# An antibody Fv against translation initiation factor IF-1

The starting design was an antibody Fv that sat across the strands and adjoining loops of bacterial translation initiation factor IF-1, with VH supplying most of the contact.

Target sequence: MPPRPNKSRSNSSRGNNRRFGPSRKPVKEGEEKAVEVEGEISSVLAGTMFRVKLASGHEVLAHISGKMRKRFIRLVVGDRVKMEMSPYDLTKARIVFRLG

Starting design: VH: EVQLVESGAEVKKPGSSVKVSCKASGGSFSTSLYSWVRQAPGQGLEWMGRIIPIADIRRYAQKFQGRVTITADESTSTAYMELSSLRSEDTAVYYCARGGKGIKYFTMVYWGQGTTVTVSS VL: QSALTQPASVSGSLGQSVTISCTGTSSNIGGGSYVSWYQQHPGKAPNLMIYDTKRASGVSNRFSGSKSGNTASLTISGLQAEDEADYYCSSVDDSDNTVFGGGTKLTVL

Structure prediction before any mutation:
Amino acid sequence: MPPRPNKSRSNSSRGNNRRFGPSRKPVKEGEEKAVEVEGEISSVLAGTMFRVKLASGHEVLAHISGKMRKRFIRLVVGDRVKMEMSPYDLTKARIVFRLG
Amino acid sequence: EVQLVESGAEVKKPGSSVKVSCKASGGSFSTSLYSWVRQAPGQGLEWMGRIIPIADIRRYAQKFQGRVTITADESTSTAYMELSSLRSEDTAVYYCARGGKGIKYFTMVYWGQGTTVTVSS
Amino acid sequence: QSALTQPASVSGSLGQSVTISCTGTSSNIGGGSYVSWYQQHPGKAPNLMIYDTKRASGVSNRFSGSKSGNTASLTISGLQAEDEADYYCSSVDDSDNTVFGGGTKLTVL
């Protein structure tokens, strides 16, 4: 199934725990807020994994999100990405959006 | 064993700046969260901000926004907090603290010994 | 003003139990934020006791944390003299700022 870029804001209605009101509600019961970070793809690895260089100069090991994978989003060295850091291991992240 | 050693006590004049250091040993420096918390004499704990060195993500309490800068130096495994435009009410003990593994809970697990900063004419 | 409200003091006798409350809002406790508790003896740095109702490493099972709605509670059973200290609750609000309660002085009688 070819992946498509996920429309970040227009997909808010797909979340059963989301109520679109005047603002996206703060952290809802049972929902965890993710720490977001940007970086640049430095290496493409096997298994939809990537090394991503952060502004700090550090690299993290990132996997593409399930939504992006199902949309067959292609990431190459040099692409800028938005990621969610793993709350359990700060050397790992999940790529949620291609910035360019 | 994780250990945090802060710089020594300082006496400062109003309007000046102070930069407190927090040297970390044990564990991986860049993959931990570092926080700064102060405590004025006889008062409670007051969070100033945090840094996540691996991503250089910095967060400051609104009260200190514009006066505080929190940084990290990987080569020396040292976190810093600089507070500018000092006033007498900035007299406090300044603590650095290091999180546990990960950032799910944003806890302050390991604490430095505290740095007394006195602001007086 | 502290974002989280704690009683200024509580007391209990040796061997008894005490509970320290920490009340906030939906933006800092009731919205699923994790509440932590810190113990501070005079002249010492704070020490993490409880995070999200779990005990920190090395903390006696006499300490327990709970949360319901906008209120978190620290319960200390089997009070001992060394439990006499200041206790602070803490959480992370919707803006990712850490907030503290004003602190509670526990006196062991």

Residues are numbered sequentially along each chain, without an antibody numbering scheme. All structures and binding effects here were predicted by computation, and none was measured in a laboratory.

In CDR-H2, VH Ile54 and Ala55 covered target His58, Met85, Leu90 and Thr91, flanked by VH Thr31 and the framework residue Glu74. In CDR-H3, VH Ile103 and Lys104 formed backbone hydrogen bonds with target Pro87. Salt bridges joined VH Lys104 to target Glu32 and VL Asp96 to target Lys33. Each step was made on the running best and compared with it.

## CDR-L3 and the VH loops

We began with VL S95M, which left predicted binding about the same. This CDR-L3 serine had only grazed target Lys33, and methionine found no lasting partner. The pose shifted and brought VH Arg59 against target Asn16, with no net benefit, so the starting design stayed.

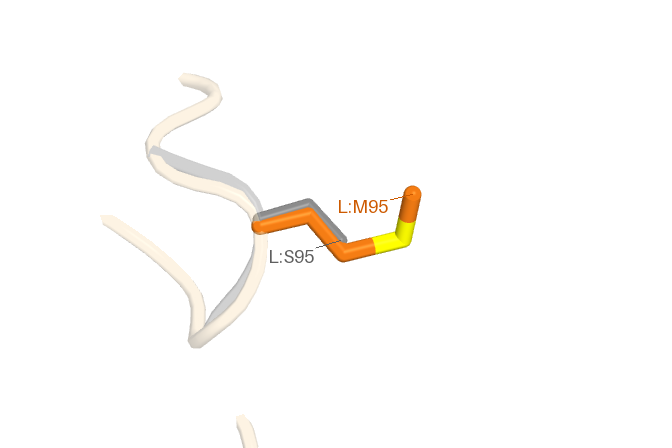
VL S95M is shown with the old binder laid onto the new pose, the old side chain gray and the new one orange; target residues, blue in close-ups, are too distant to appear here. Here and below, any dashes link polar atoms that lie close in one sampled model; the description keeps to bonds found in a majority of the models.

The replacement VH G102R came out far behind in the prediction. The glycine, in CDR-H3, had lightly touched target Pro87, Tyr88 and Asp89, and with arginine the complex could not be modelled reliably. A long side chain may not have fitted beside that target loop, though there were no dependable new contacts to confirm this.

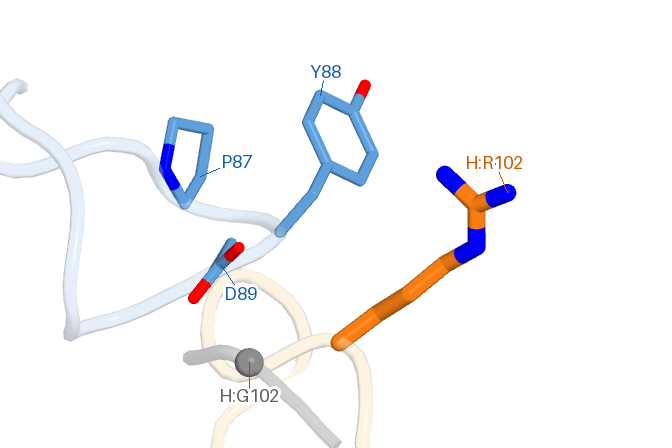
VH G102R, laid onto the earlier design's pose, is shown with target Pro87, Tyr88 and Asp89.

In CDR-H2, VH A55L came out level with the running best. Leucine kept alanine's contact with target Met85 and also reached Val37. As the pose shifted, VH Asp56 met target Ser56, but VH Ile54 lost its packing against target Thr91, as did VH Ile103 against target Pro87. The gains and losses seemed to cancel.

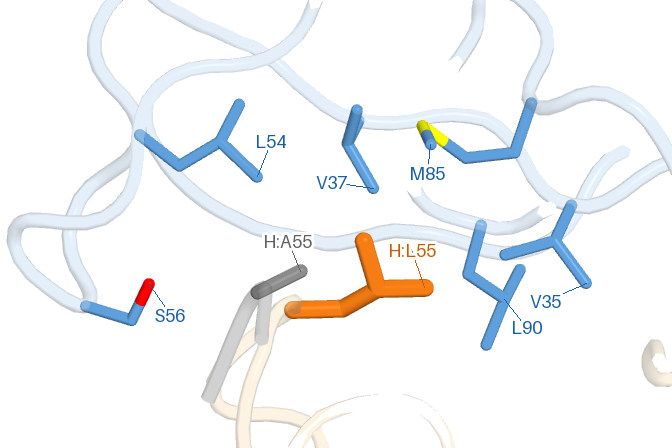
VH A55L is shown among target Val35, Val37, Met85 and Leu90.

## VL and the target's charged loop

VL Y34S, in CDR-L1, was predicted to boost binding greatly and became the running best. Tyrosine had scarcely reached target Glu32, whereas serine hydrogen-bonded to it through both backbone and side chain. A small hydroxyl-bearing residue probably let the loop approach the carboxylate more closely.

The whole Fv also resettled. VH Ile52 and Tyr105 came against target Val35, and VH Tyr105 gained a backbone hydrogen bond with target Pro87. VH Ile103 gave up its corresponding contacts, and VH Ile54 left target Leu90. The benefit may therefore have reflected the new pose as well as the serine's own bonds.

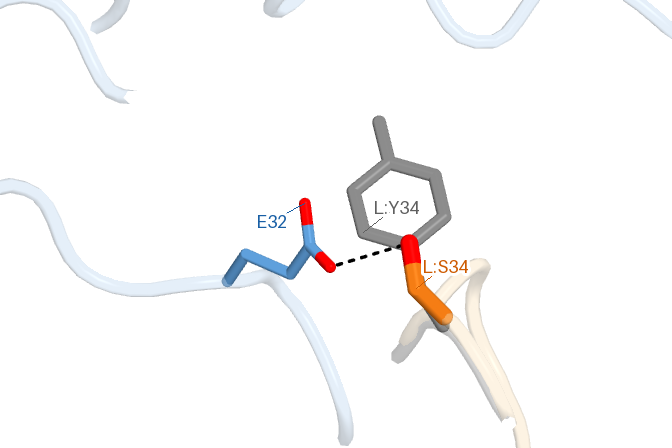
VL Y34S is shown beside target Glu32, with the old binder laid onto the new pose.

Next, VL D96N came out ahead in the prediction and was carried forward. In the shifted pose, this CDR-L3 aspartate had only brushed target Lys33, its former salt-bridge partner. Asparagine lay against that lysine and hydrogen-bonded to its backbone, plausibly because an amide can donate a hydrogen bond where a carboxylate cannot. VH Ile52 also picked up target Leu90.

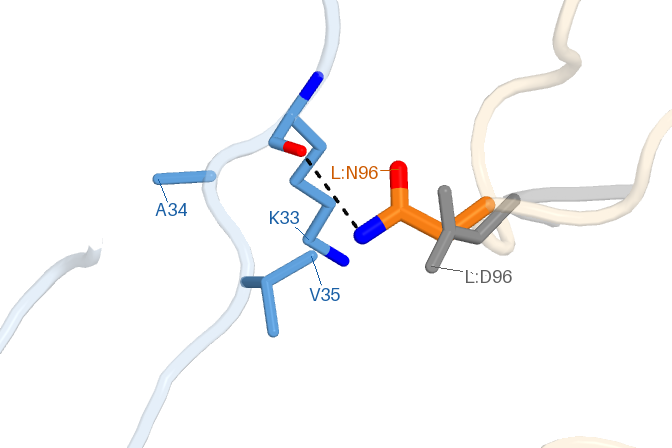
VL D96N is shown with target Lys33, Ala34 and Val35.

## VH and the target's hydrophobic patch

Pairing VH I54L with VL S33N made little difference to predicted binding. Leucine retained the backbone hydrogen bond to target Ser56 and the contact with His58, while trading Thr91 for Leu90. The VL asparagine rested on target Glu32 as serine had. Elsewhere, VH Tyr105 gained a hydrogen bond to the backbone of target Val35, while VH Ile52 and Ala55 lost target Val35 and Met85, respectively. Neither replacement was kept.

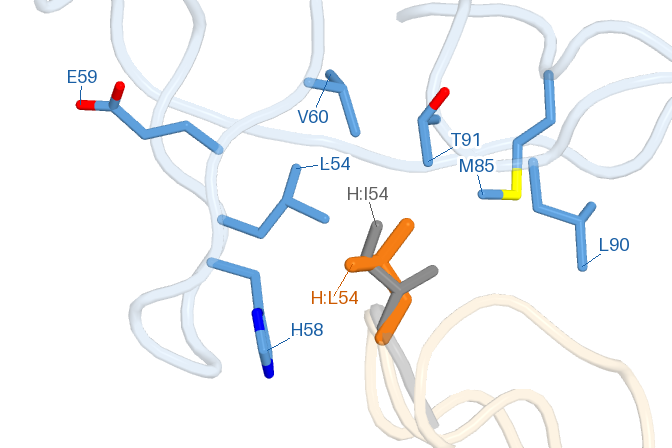
VH I54L is shown with target His58, Met85, Leu90 and Thr91.

VH Y105F tied with the running best in the prediction and was set aside. Phenylalanine covered the same target residues, Val35, Ser86, Pro87 and Leu90, and kept the backbone bond with Pro87, although VH Ile52 slipped off target Val35. The tyrosine hydroxyl apparently contributed little.

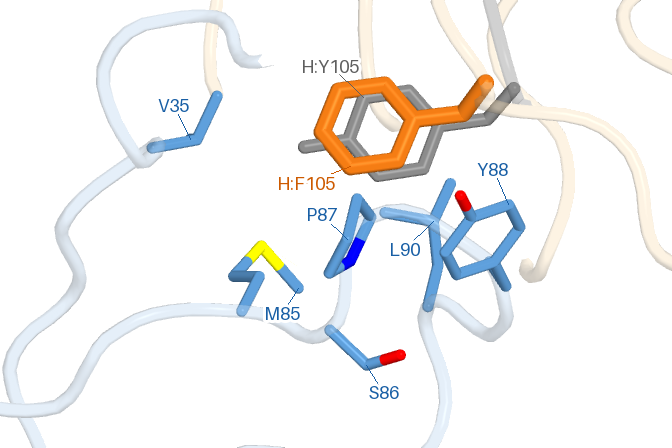
VH Y105F is shown with target Val35, Ser86, Pro87 and Leu90.

Together, VH S32R and VH Y105I were predicted to boost binding, and both entered the running best. In CDR-H1, arginine only skimmed target Leu90, as serine had. Isoleucine kept the backbone bond with target Pro87 and the packing against Pro87 and Leu90, but exchanged Val35 and Ser86 for Tyr88. A compact, branched side chain may have suited this loop, although the step did not separate the two replacements.

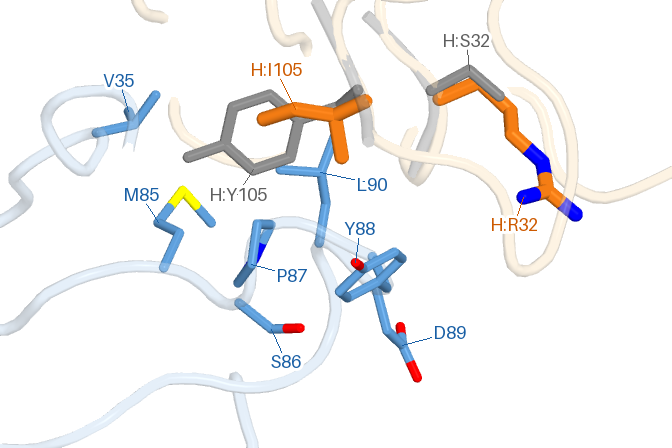
VH Y105I and VH S32R are shown with target Val35 and the stretch from Met85 to Leu90.

The combination of VH P53Q and VH I105L was predicted to diminish binding sharply. Proline had lightly touched target Ser56 and His58, and glutamine grazed only Ser56. Leucine held on to target Pro87 and Leu90 but lost Tyr88. VH Gly102 gained a backbone bond with that tyrosine, while VL Ser33 lost target Glu32. Either a loosened CDR-H2 or leucine's different branching could have been responsible.

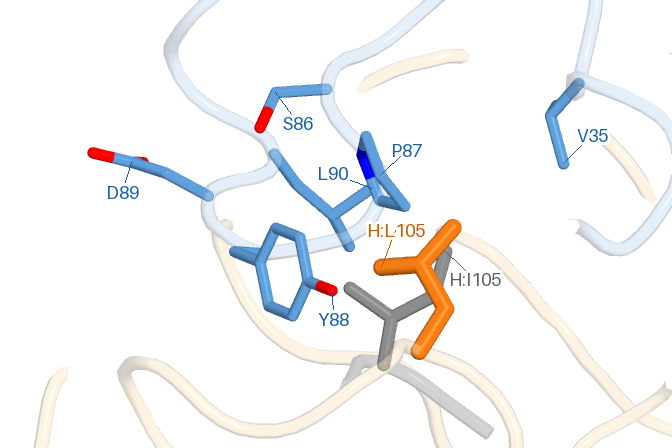
VH I105L is shown with target Val35, Pro87, Tyr88 and Leu90.

VH P53I alone left the prediction essentially unchanged and was not kept. Isoleucine made no persistent target contact, VH Phe106 lost target Val35, and VL Ser33 again lost target Glu32. Proline thus seemed dispensable, suggesting that the previous drop came from the glutamine specifically, the leucine, or their combination.

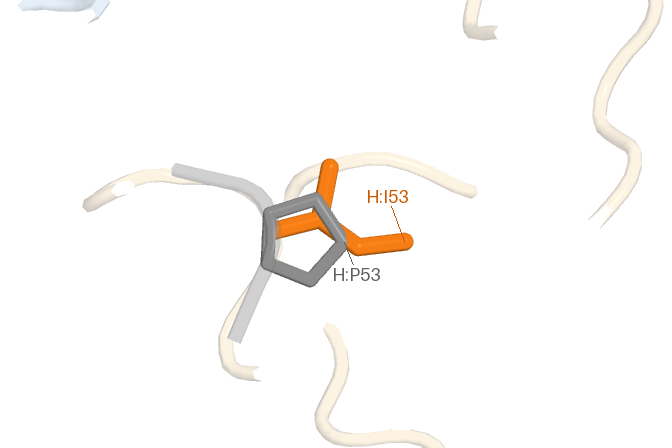
VH P53I is shown with the old binder laid onto the new pose and no target residue near enough to draw.

With VH R32Y and VH I103V, the design came out even in the prediction, and the running best stood. Both positions remained marginal, the first near target Leu90 and the second near Pro87 and Tyr88, while VH Ile57 lost target Val37. This hinted that arginine was not specifically required at VH position 32.

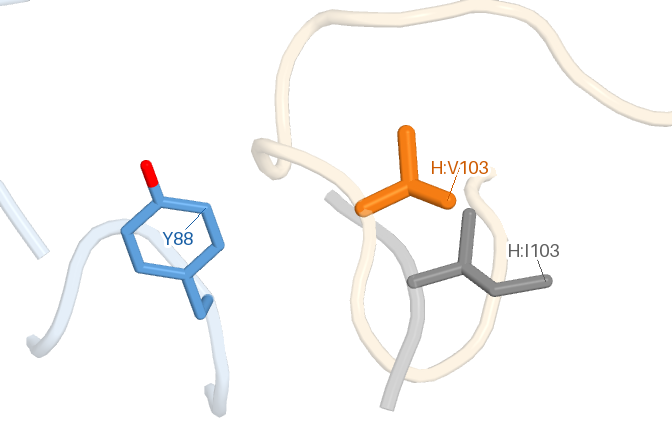
VH I103V is shown beside target Tyr88.

VH G102A had no appreciable effect on predicted binding and was not adopted. Like glycine, alanine made only glancing contact with target Tyr88. There appeared to be room for a methyl group here, whereas arginine had fared poorly in the starting design.

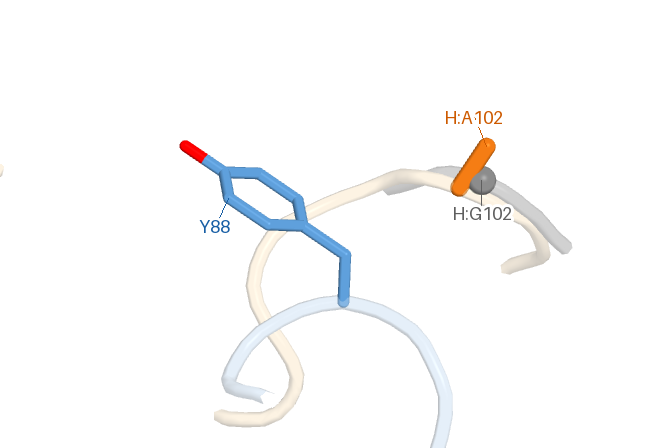
VH G102A is shown beside target Tyr88.

When VH I52T accompanied VH G102A, the design came out behind in the prediction. Isoleucine had spanned target Val35 and Leu90, but threonine reached only Leu90, and VH Ala55 lost target Met85. The new alanine still just brushed target Tyr88. Since G102A alone had been neutral, the likely cause was the smaller, more polar threonine on a hydrophobic surface.

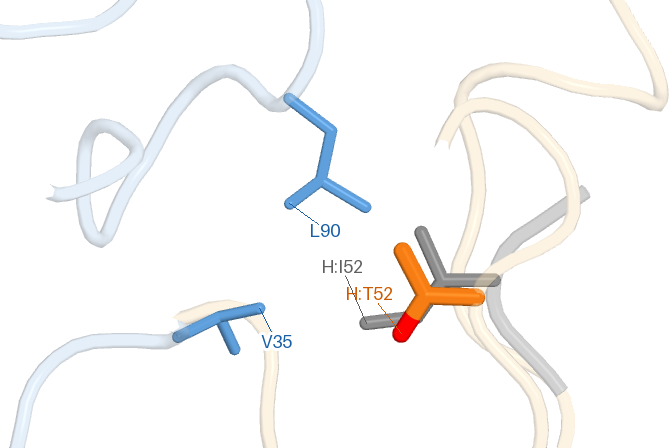
VH I52T is shown with target Val35 and Leu90.

## The flanks of the interface

VL G31A with VL D94E neither boosted nor diminished predicted binding, and the pair was dropped. Alanine lost the backbone hydrogen bond that glycine had made with target Gly30, while glutamate, like aspartate, hardly met target Lys33. The contacts did not explain why losing that bond cost so little.

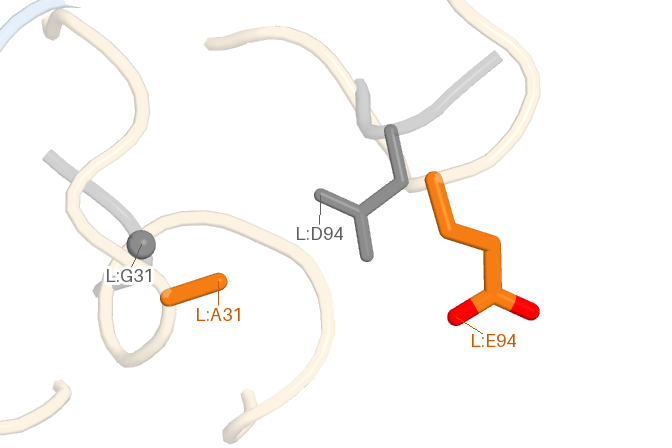
VL G31A and VL D94E are shown with no target residue within drawing distance.

VH I54L combined with VH K104S also came out level in the prediction and was not retained. Leucine kept target Ser56, His58 and Leu90 but lost Thr91. Serine gave up lysine's packing against target Tyr88 and instead touched and hydrogen-bonded to Glu32. VH Gly102 gained a backbone bond with target Tyr88, while VL Ser33 lost target Glu32 and VL Asn96 lost its bond to target Lys33. The new contacts may simply have offset those lost.

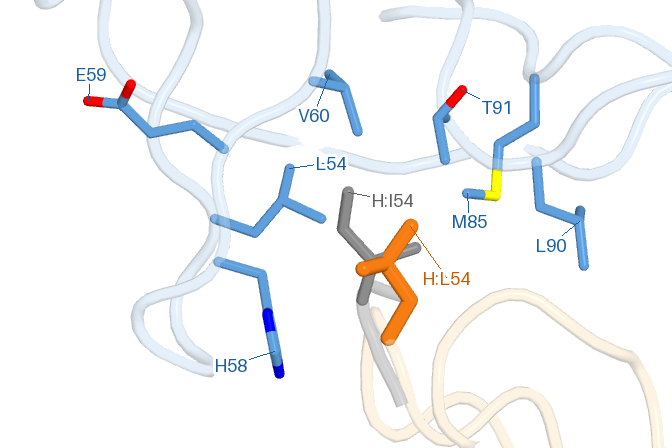
VH I54L is shown among target His58, Val60, Leu90 and Thr91.

## What the target asked of a binder

The best design of the series carried VL Y34S, VL D96N, VH S32R and VH Y105I. It came out far ahead of the start in the prediction, with a confidently modelled interface.

Final design: VH: EVQLVESGAEVKKPGSSVKVSCKASGGSFSTRLYSWVRQAPGQGLEWMGRIIPIADIRRYAQKFQGRVTITADESTSTAYMELSSLRSEDTAVYYCARGGKGIKIFTMVYWGQGTTVTVSS VL: QSALTQPASVSGSLGQSVTISCTGTSSNIGGGSSVSWYQQHPGKAPNLMIYDTKRASGVSNRFSGSKSGNTASLTISGLQAEDEADYYCSSVDDSNNTVFGGGTKLTVL

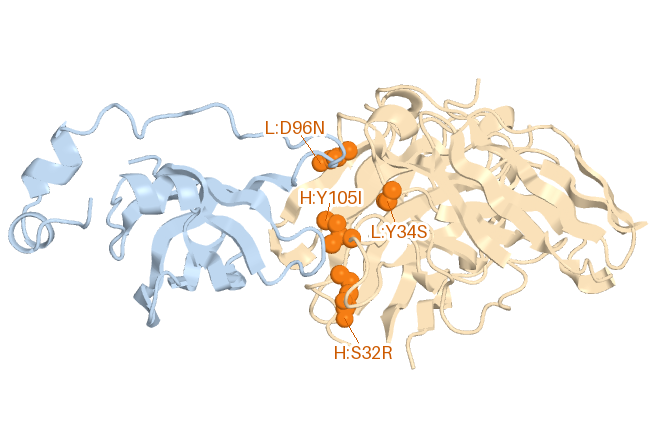
The whole final complex is shown with the target pale blue, the binder pale orange and the side chains that differ from the start as orange spheres.

At target Glu32 and Lys33, the predictions favored small, neutral hydrogen-bonding side chains: serine at VL 34, which brought the largest gain, and asparagine at VL 96.

Across target Val35, Val37, Met85 and Leu90, they favored hydrophobic cover, supplied by VH Ile52, Ile54, Ala55, Ile57 and Phe106, with leucine tolerated at VH 54. VH Thr31 and Glu74 bordered this patch at target Thr91 and His58. At target Pro87 and Tyr88, the favored arrangement had VH Lys104 against the tyrosine and a hydrophobic residue at VH 105 bonding backbone to backbone with the proline. Isoleucine did best there, though it arrived together with VH S32R.

The predictions argued against a bulky ring at VL 34, arginine at VH 102, a smaller polar residue at VH 52, and the pairing of VH Gln53 with Leu105. Replacements that merely traded one contact for another generally brought no predicted gain.